Reshaping a nanobody against a LAGLIDADG domain-containing protein

The starting design is a 119-residue nanobody that sits against the helices of its target, a sequence from a Bacillales homing endonuclease LAGLIDADG domain-containing protein. Nothing here has been measured: both the structures and the outcomes are computed predictions.

Target: MIDFISDFLSGGVGFSTGVLDTRKIDSNIRLLRKKEWFKKIYENNQYYSLLIGNREVRAYLQSNFRVKRMIRNEKSQAKFLLLLNKKLKI

Starting nanobody: EVQLVESGGGLVQAGGSLRLFCAASGFNTSRDLIAWLRQAPGKRREWVALIFTDDVALYAKSVKDRFTISRDNAKNTVSLQMNSLKPEDTAIYFCAKLELVGNWIHDSWGQGTQVTVSS

Folding the sequences together gives this model.
Amino acid sequence: MIDFISDFLSGGVGFSTGVLDTRKIDSNIRLLRKKEWFKKIYENNQYYSLLIGNREVRAYLQSNFRVKRMIRNEKSQAKFLLLLNKKLKI
Amino acid sequence: EVQLVESGGGLVQAGGSLRLFCAASGFNTSRDLIAWLRQAPGKRREWVALIFTDDVALYAKSVKDRFTISRDNAKNTVSLQMNSLKPEDTAIYFCAKLELVGNWIHDSWGQGTQVTVSS
Repeated sequence: MIDFISDFLSGGVGFSTGVLDTRKIDSNIRLLRKKEWFKKIYENNQYYSLLIGNREVRAYLQSNFRVKRMIRNEKSQAKFLLLLNKKLKI
Repeated sequence: EVQLVESGGGLVQAGGSLRLFCAASGFNTSRDLIAWLRQAPGKRREWVALIFTDDVALYAKSVKDRFTISRDNAKNTVSLQMNSLKPEDTAIYFCAKLELVGNWIHDSWGQGTQVTVSS
């Protein structure tokens, strides 16, 4: 499920601009799952596939600032939902 | 051409209920984020409720537990059930389609329906 090699390389990687910090992303997803609105997204197969496999969605969730705002701010939640919807239509 | 038509507004006493309807044409509400917004006299327009899927809705704190947003995909409509109405809920209510344009949330809305809550 989670690529431990990618986590290891993230610790030393200034060289690969495409490498996501999977440990940080998964930690942020765990925080968001405490919120009922996000839990319902996580339990939906189509959106779950974006959370684990879509690079833009995962990069969005790597930001601690954005995730903290999403926990407390409905406009930030709506913006993330709009991003998911946009990626699902593609 | 995208069109949104709100209906169901009226005069109601405090504590009462109303159900608003949003009829959409030119797009499919099941594929878009639809919101209810409201604007009271002399105030800025504020969001009230948003529906993303049948299972996911967001509500402003001022209306949480009193209002329920829902979607009827067969009729391509979104509705807002408003219970326990207060005078401060008096406003023109707008149905809006939300979309992400660059980094900005852009909304398209109808003409609105007036809700007046008397004490």

Numbering is sequential along each chain, with no antibody scheme applied. In the binder's CDR2 loop, Phe52, Thr53, Val56 and Leu58 cover a largely hydrophobic patch around target Trp37, Ile41, Tyr47 and Leu81. CDR1 meets target Leu81, Leu82, Asn85 and Lys89, while CDR3 rests on target Lys79, Leu82 and Leu83. Every swap is in the binder and is made on the running best, initially this starting design.

The first design changes Asp32 to Tyr and Asp54 to Gln, and is predicted to boost binding. Position 32 trades a salt bridge with target Lys89 for a glancing contact with Asn85, while position 54 has no stable partner either way. The nanobody shifts, and CDR3 gains target Lys86 while releasing Lys79. That reseating may be the benefit, though neither swap can be credited alone. Both carry forward.

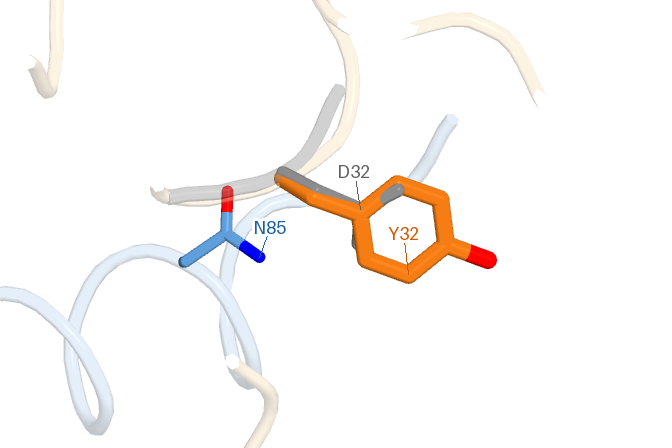
Asp32 to Tyr near target Asn85, with the old binder overlaid on the new pose, the old side chain gray, the new one orange and the target blue. Dashes in these pictures mark polar contacts in a single prediction; the discussion ignores those that don't recur across predictions.

Phe52 to Ser with Thr53 to Ser comes out ahead in the prediction. Both old residues lean on target Tyr47. Now Ser52 hydrogen-bonds to that tyrosine and Ser53 to target Asn85, while binder Gln54 reaches target Asn44 and Gln46, and binder Leu50 meets target Ala78. Smaller polar side chains probably let CDR2 settle closer. This becomes the running best.

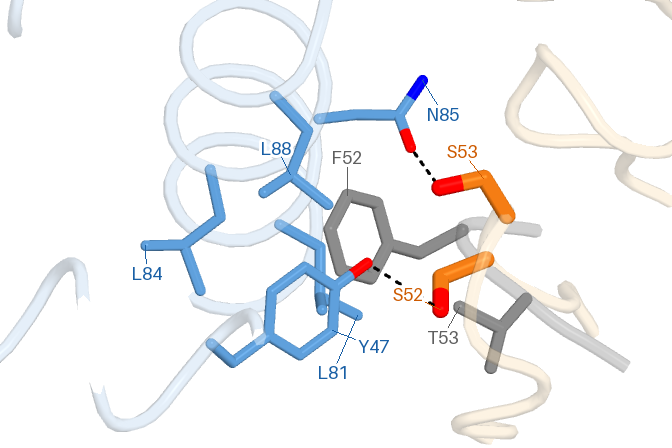
Phe52 to Ser and Thr53 to Ser among target Tyr47, Leu81 and Asn85.

Tyr59 to Ile, on its own, ranks better and is kept. Either side chain only grazes target Glu74, so the contacts do not explain the gain.

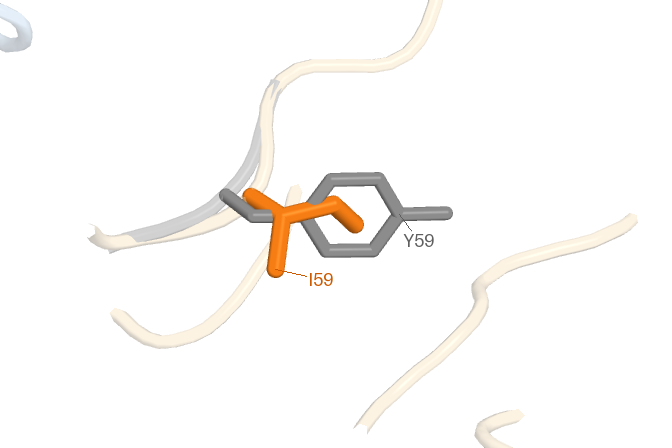
Tyr59 to Ile, with the old binder overlaid on the new pose and no target residue near enough to draw.

Leu58 to Ile plus Ile105 to Val is predicted to be neutral. Position 58 keeps target Trp37, Gln77 and Leu81 but exchanges Ala78 for Glu74, and position 105 keeps target Leu82 and adds Leu9. These similar hydrophobic side chains seem to do much the same job. The running best stays.

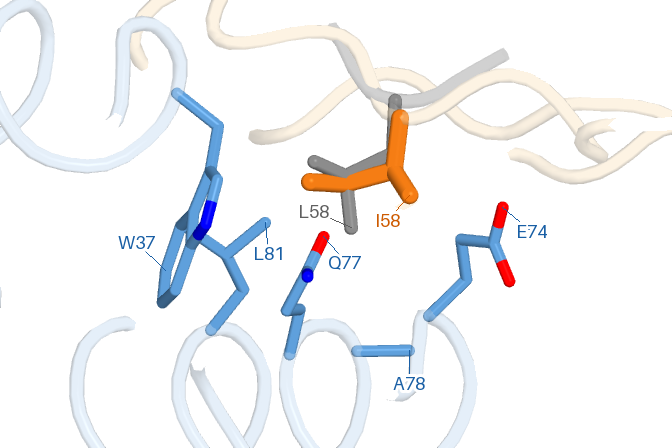
Leu58 to Ile beside target Trp37, Glu74, Gln77, Ala78 and Leu81.

With Ser52 to Trp and Val56 to Met, the design is expected to be a much weaker binder. Trp52 lies against target Tyr47 and Leu81 without serine's hydrogen bond, and Met56 lacks valine's contact with that leucine. Binder Gln54 also loses its packing against target Gln46, Tyr47 and Leu88, suggesting that the added bulk displaces the loop.

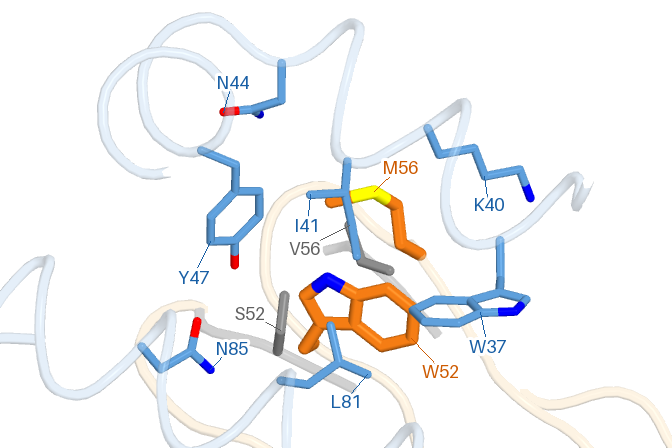
Ser52 to Trp and Val56 to Met among target Lys40, Ile41, Tyr47 and Leu81.

Changing Gln54 to Ala and Glu99 to Tyr is predicted to diminish binding. Gln54 hydrogen-bonds to target Gln46 and reaches Leu88; alanine does neither, though it stays on Tyr47 and its backbone bonds to Asn44. Tyr99 gives up glutamate's salt bridge with target Lys89. Either loss could matter.

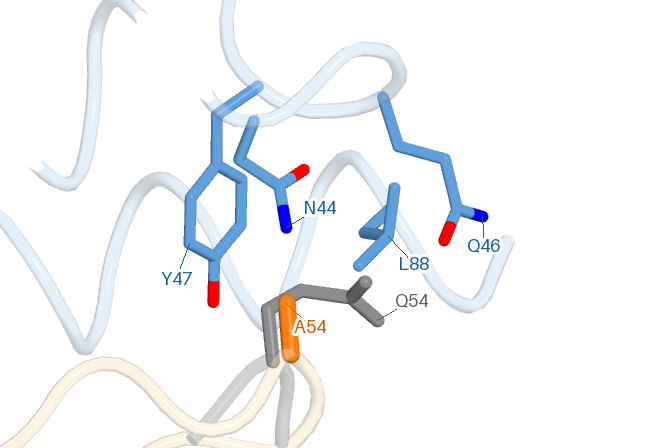
Gln54 to Ala with target Asn44, Gln46, Tyr47 and Leu88.

Leu33 to Phe together with Leu50 to Phe ranks worse. Position 33 retains target Leu81 and Leu82 and adds Ala78, which position 50 still touches. With nothing lost, the contacts offer no clear cause, although two rings beside the same alanine may be crowded.

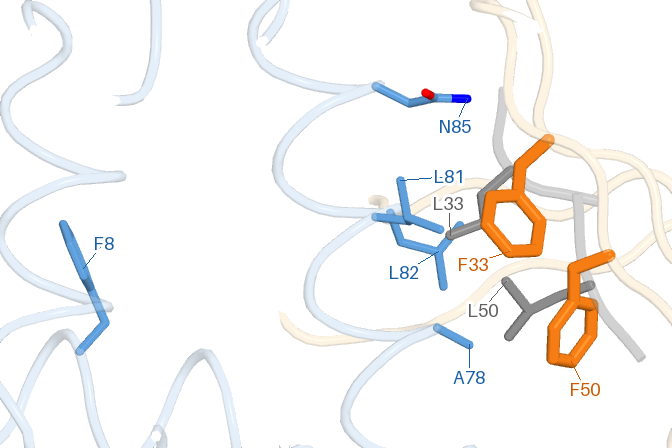
Leu33 to Phe and Leu50 to Phe around target Ala78, Leu81 and Leu82.

A design with Val56 to Ile and Asn103 to Gly comes out behind in the prediction. Ile56 keeps all of valine's partners. Gly103, however, loses the backbone-to-backbone hydrogen bond with target Val13, and binder Gly102 loses its bond to target Lys86. A more flexible CDR3 is a plausible cause, but the extra bulk at 56 may contribute.

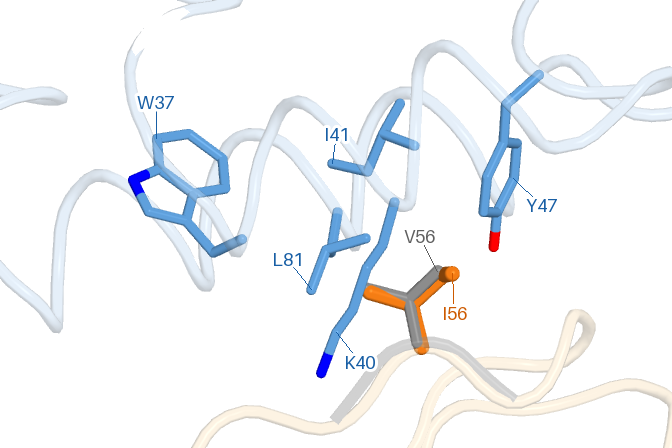
Val56 to Ile against target Lys40, Ile41, Tyr47 and Leu81.

Leu50 to Val with Val56 to Ala is predicted to be strongly deleterious. Val50 no longer reaches target Ala78, and Ala56 only skims target Ile41, Tyr47 and Leu81, where valine nestles. Shortening both side chains probably leaves hydrophobic surface poorly covered.

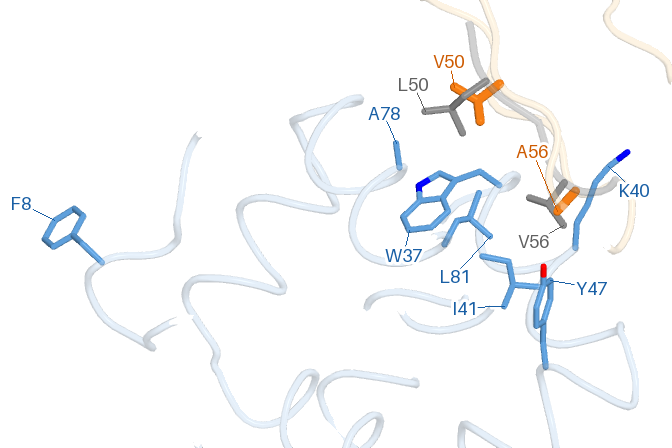
Leu50 to Val and Val56 to Ala near target Ile41, Tyr47, Ala78 and Leu81.

Swapping Ile105 to Leu and Asp107 to Ser leaves the ranking about level. Leu105 holds target Leu82 and adds Ile5 and Phe8, while position 107 comes off target Phe4. Gains and losses may cancel, and neither swap is kept.

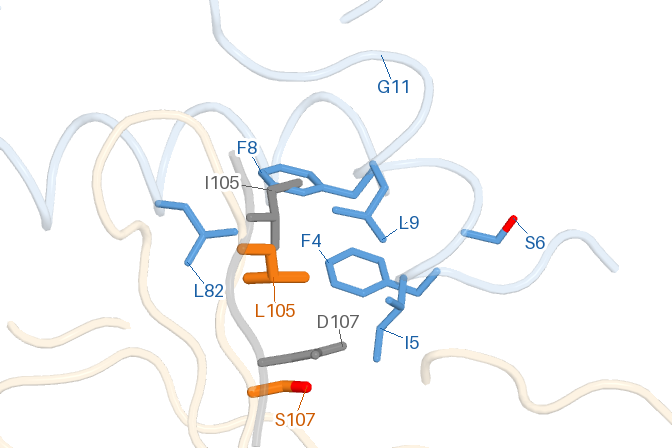
Ile105 to Leu and Asp107 to Ser with target Phe4, Ile5, Phe8 and Leu82.

Ser52 to Tyr plus Ser53 to Thr ranks far worse. The serines hydrogen-bond to target Tyr47 and Asn85, but the new design cannot be placed reliably, so its contacts are unknown. A ring at 52 may be too large, as suspected for tryptophan.

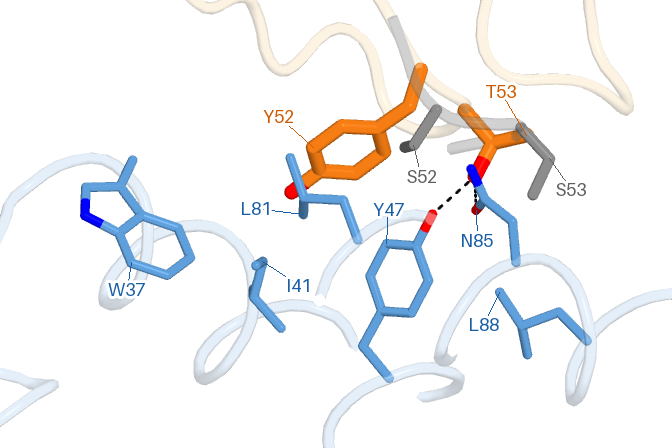
Ser52 to Tyr and Ser53 to Thr with target Tyr47, Leu81 and Asn85.

Ser53 to Thr and Gln54 to Asn together are predicted to diminish binding sharply. Thr53 still hydrogen-bonds to target Asn85. Asn54 bonds to target Asn44 and Gln46, but no longer lies against Gln46 or Leu88. Extra hydrogen bonding apparently does not replace glutamine's reach, though the contacts hardly explain so large a drop.

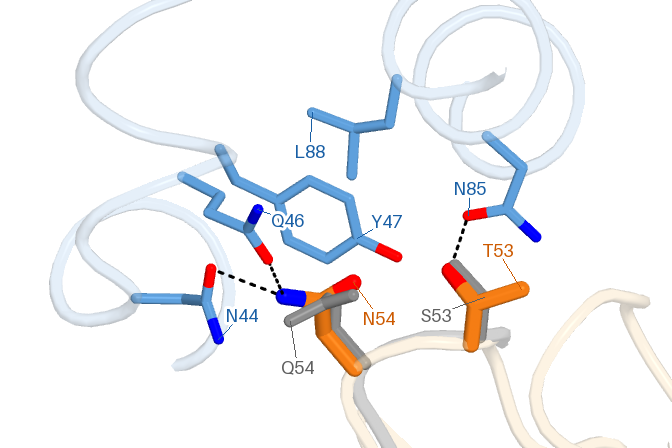
Ser53 to Thr and Gln54 to Asn among target Asn44, Gln46, Asn85 and Leu88.

Gln54 to Gly alone gives what is expected to be a weaker binder. The glycine backbone hydrogen-bonds to target Asn44 and Tyr47, but glutamine's packing and its bond to target Gln46 vanish, and binder Leu50 leaves target Ala78. As a single swap, this is direct support for the glutamine side chain.

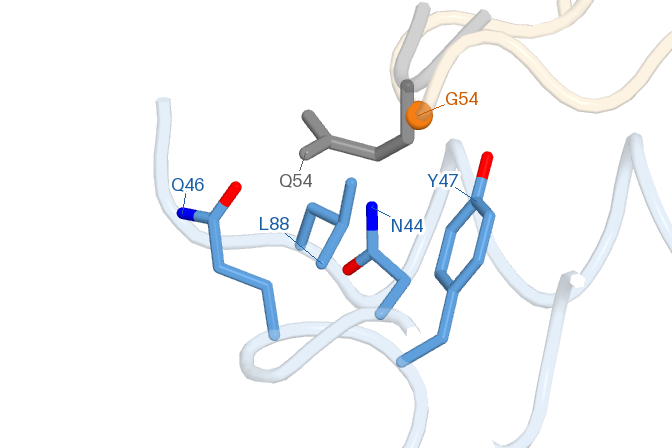
Gln54 to Gly beside target Asn44, Gln46, Tyr47 and Leu88.

Ser53 to Ile is predicted to be neutral. A hydrogen bond to target Asn85 gives way to packing against Asn85 and Leu88, so that bond looks replaceable. The running best keeps serine.

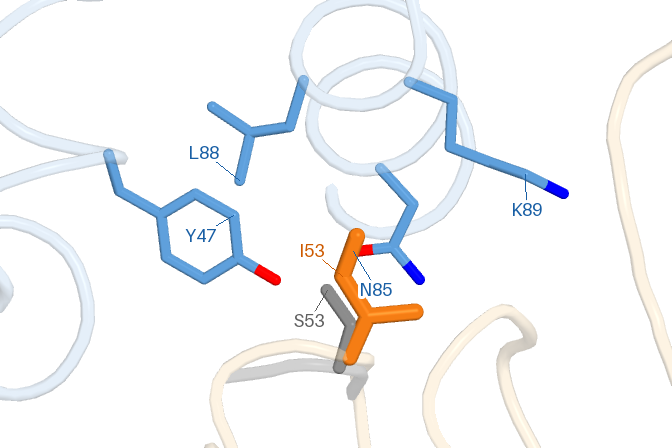
Ser53 to Ile near target Asn85 and Leu88.

Pairing Gln54 to Asn with Leu100 to Tyr puts the design far behind in the prediction. Asn54 again falls short of target Leu88. Tyr100 keeps target Leu82 and Lys86 but loses Val13 and Leu83, perhaps because a flat ring fits there less well than branched leucine. Both Asn54 designs fare badly, which casts suspicion on it without isolating it.

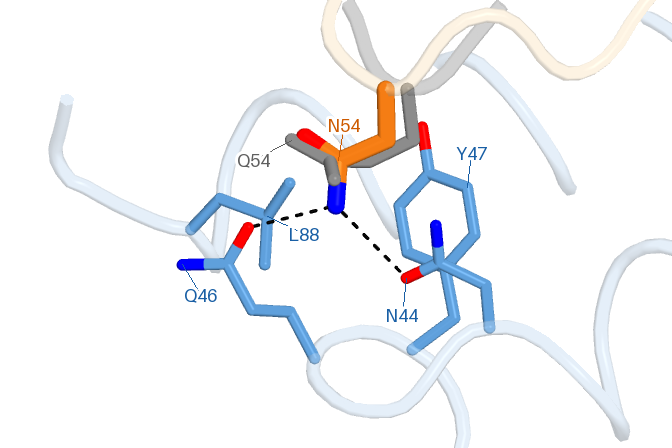
Gln54 to Asn with target Asn44, Gln46, Tyr47 and Leu88.

Asn103 to Thr with Ile105 to Glu is predicted to be deleterious. The old residues hold target Val13, Gly14 and Leu82, whereas neither new one finds a lasting partner. The pose moves, and binder Gly102 loses its bond to target Lys86. A charged side chain is likely a poor match for the leucine surface, though either swap could unseat CDR3.

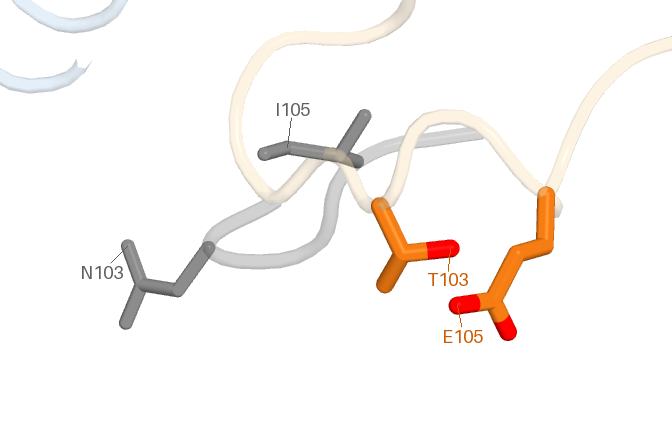
Asn103 to Thr and Ile105 to Glu, with the old binder overlaid on the new pose and no target residue near enough to draw.

The design carrying Val56 to Lys and Asp107 to Gly ranks far worse. Val56 normally sits among target Lys40, Ile41, Tyr47 and Leu81, and Asp107 rests on target Phe4. No trustworthy pose emerges after the swaps. One possible reason is the cost of burying a positive charge in a hydrophobic patch next to another lysine.

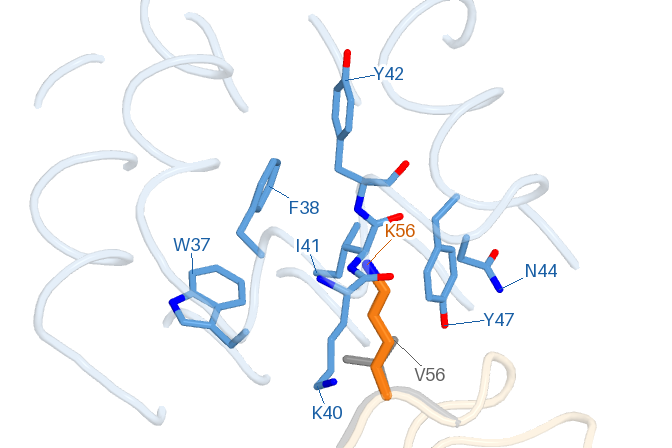
Val56 to Lys, overlaid on the earlier design's pose, with target Lys40, Ile41 and Tyr47.

Tyr32 to Phe plus Ile105 to Trp comes out behind in the prediction. Position 32 stays marginal. Trp105 keeps target Leu82, adds Leu9, Gly12 and Lys79, and hydrogen-bonds to the Leu9 backbone. Meanwhile, binder Val56 loses target Ile41 and binder Leu100 loses target Leu83, so the large ring may gain its contacts at the expense of fit elsewhere.

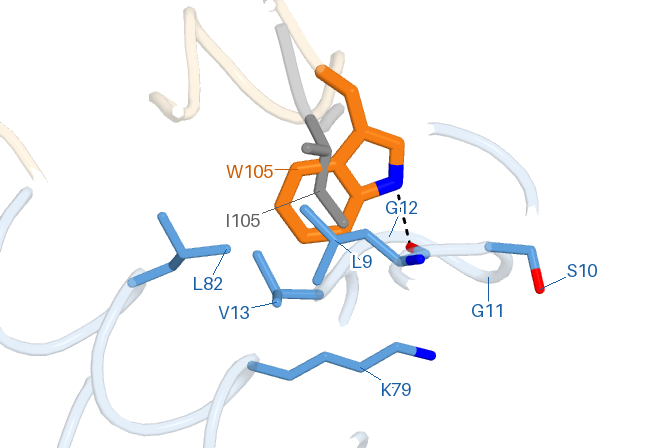
Ile105 to Trp among target Leu9, Gly12, Lys79 and Leu82.

Ser52 to Ile by itself is predicted to diminish binding greatly. Isoleucine touches target Tyr47 and Leu81 but cannot supply serine's hydrogen bond. Binder Leu33, Gln54 and Val56 also lose packing against target Leu81, Gln46 and Lys40, respectively. The missing hydroxyl, the added bulk or both seem to disturb the surrounding interface.

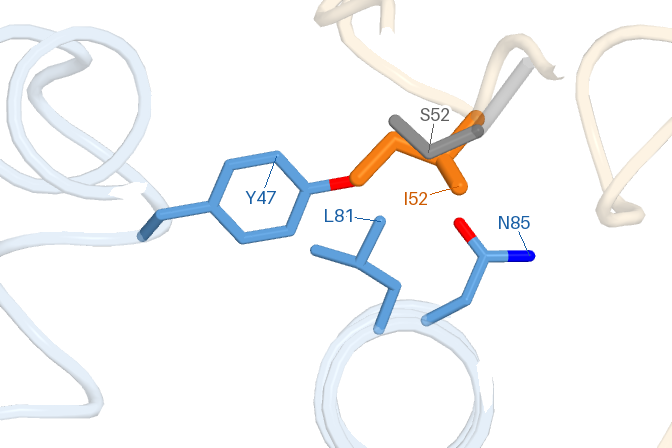
Ser52 to Ile beside target Tyr47, Leu81 and Asn85.

The best design overall carries Asp32 to Tyr, Phe52 to Ser, Thr53 to Ser, Asp54 to Gln and Tyr59 to Ile. It ranks far better than the start, with moderate confidence in its predicted interface.

Final nanobody: EVQLVESGGGLVQAGGSLRLFCAASGFNTSRYLIAWLRQAPGKRREWVALISSQDVALIAKSVKDRFTISRDNAKNTVSLQMNSLKPEDTAIYFCAKLELVGNWIHDSWGQGTQVTVSS

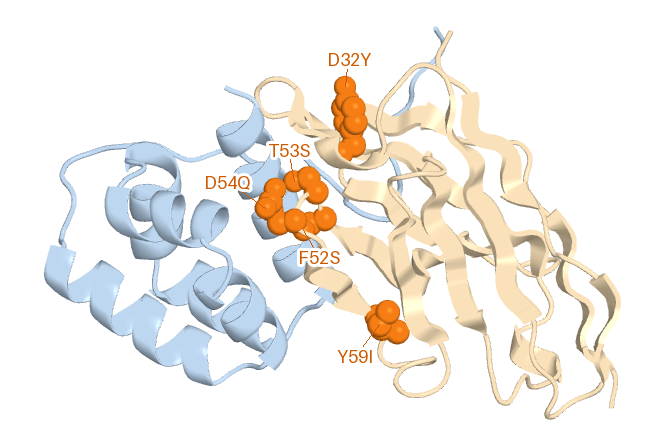
The whole final complex, with the target pale blue, the binder pale orange and side chains that differ from the start as orange spheres.

Against this target, the predictions favor a CDR2 fitted closely around target Tyr47. The clearest preferences are a small hydrogen-bonding serine at binder position 52 and a glutamine at 54, long enough to span target Gln46 and Leu88. Position 53 accepts serine or isoleucine, and isoleucine is preferred to tyrosine at 59 for no evident reason.

Paired swaps, which are less conclusive, point to medium-sized aliphatic side chains at binder positions 33, 50, 56, 58, 100 and 105, covering the target surface formed by Trp37, Ile41, Ala78 and Leu81 through Leu83. They also support keeping binder Glu99 opposite target Lys89, and the backbone bonds from binder Gly102 and Asn103 to target Lys86 and Val13. The changes to avoid are bulk at 52, shorter side chains at 54 and, more tentatively, rings, charges or truncations that disrupt the aliphatic contacts, especially at Val56. Added contacts alone do not assure a better prediction: the favored side chains fill their space while leaving their neighbors seated.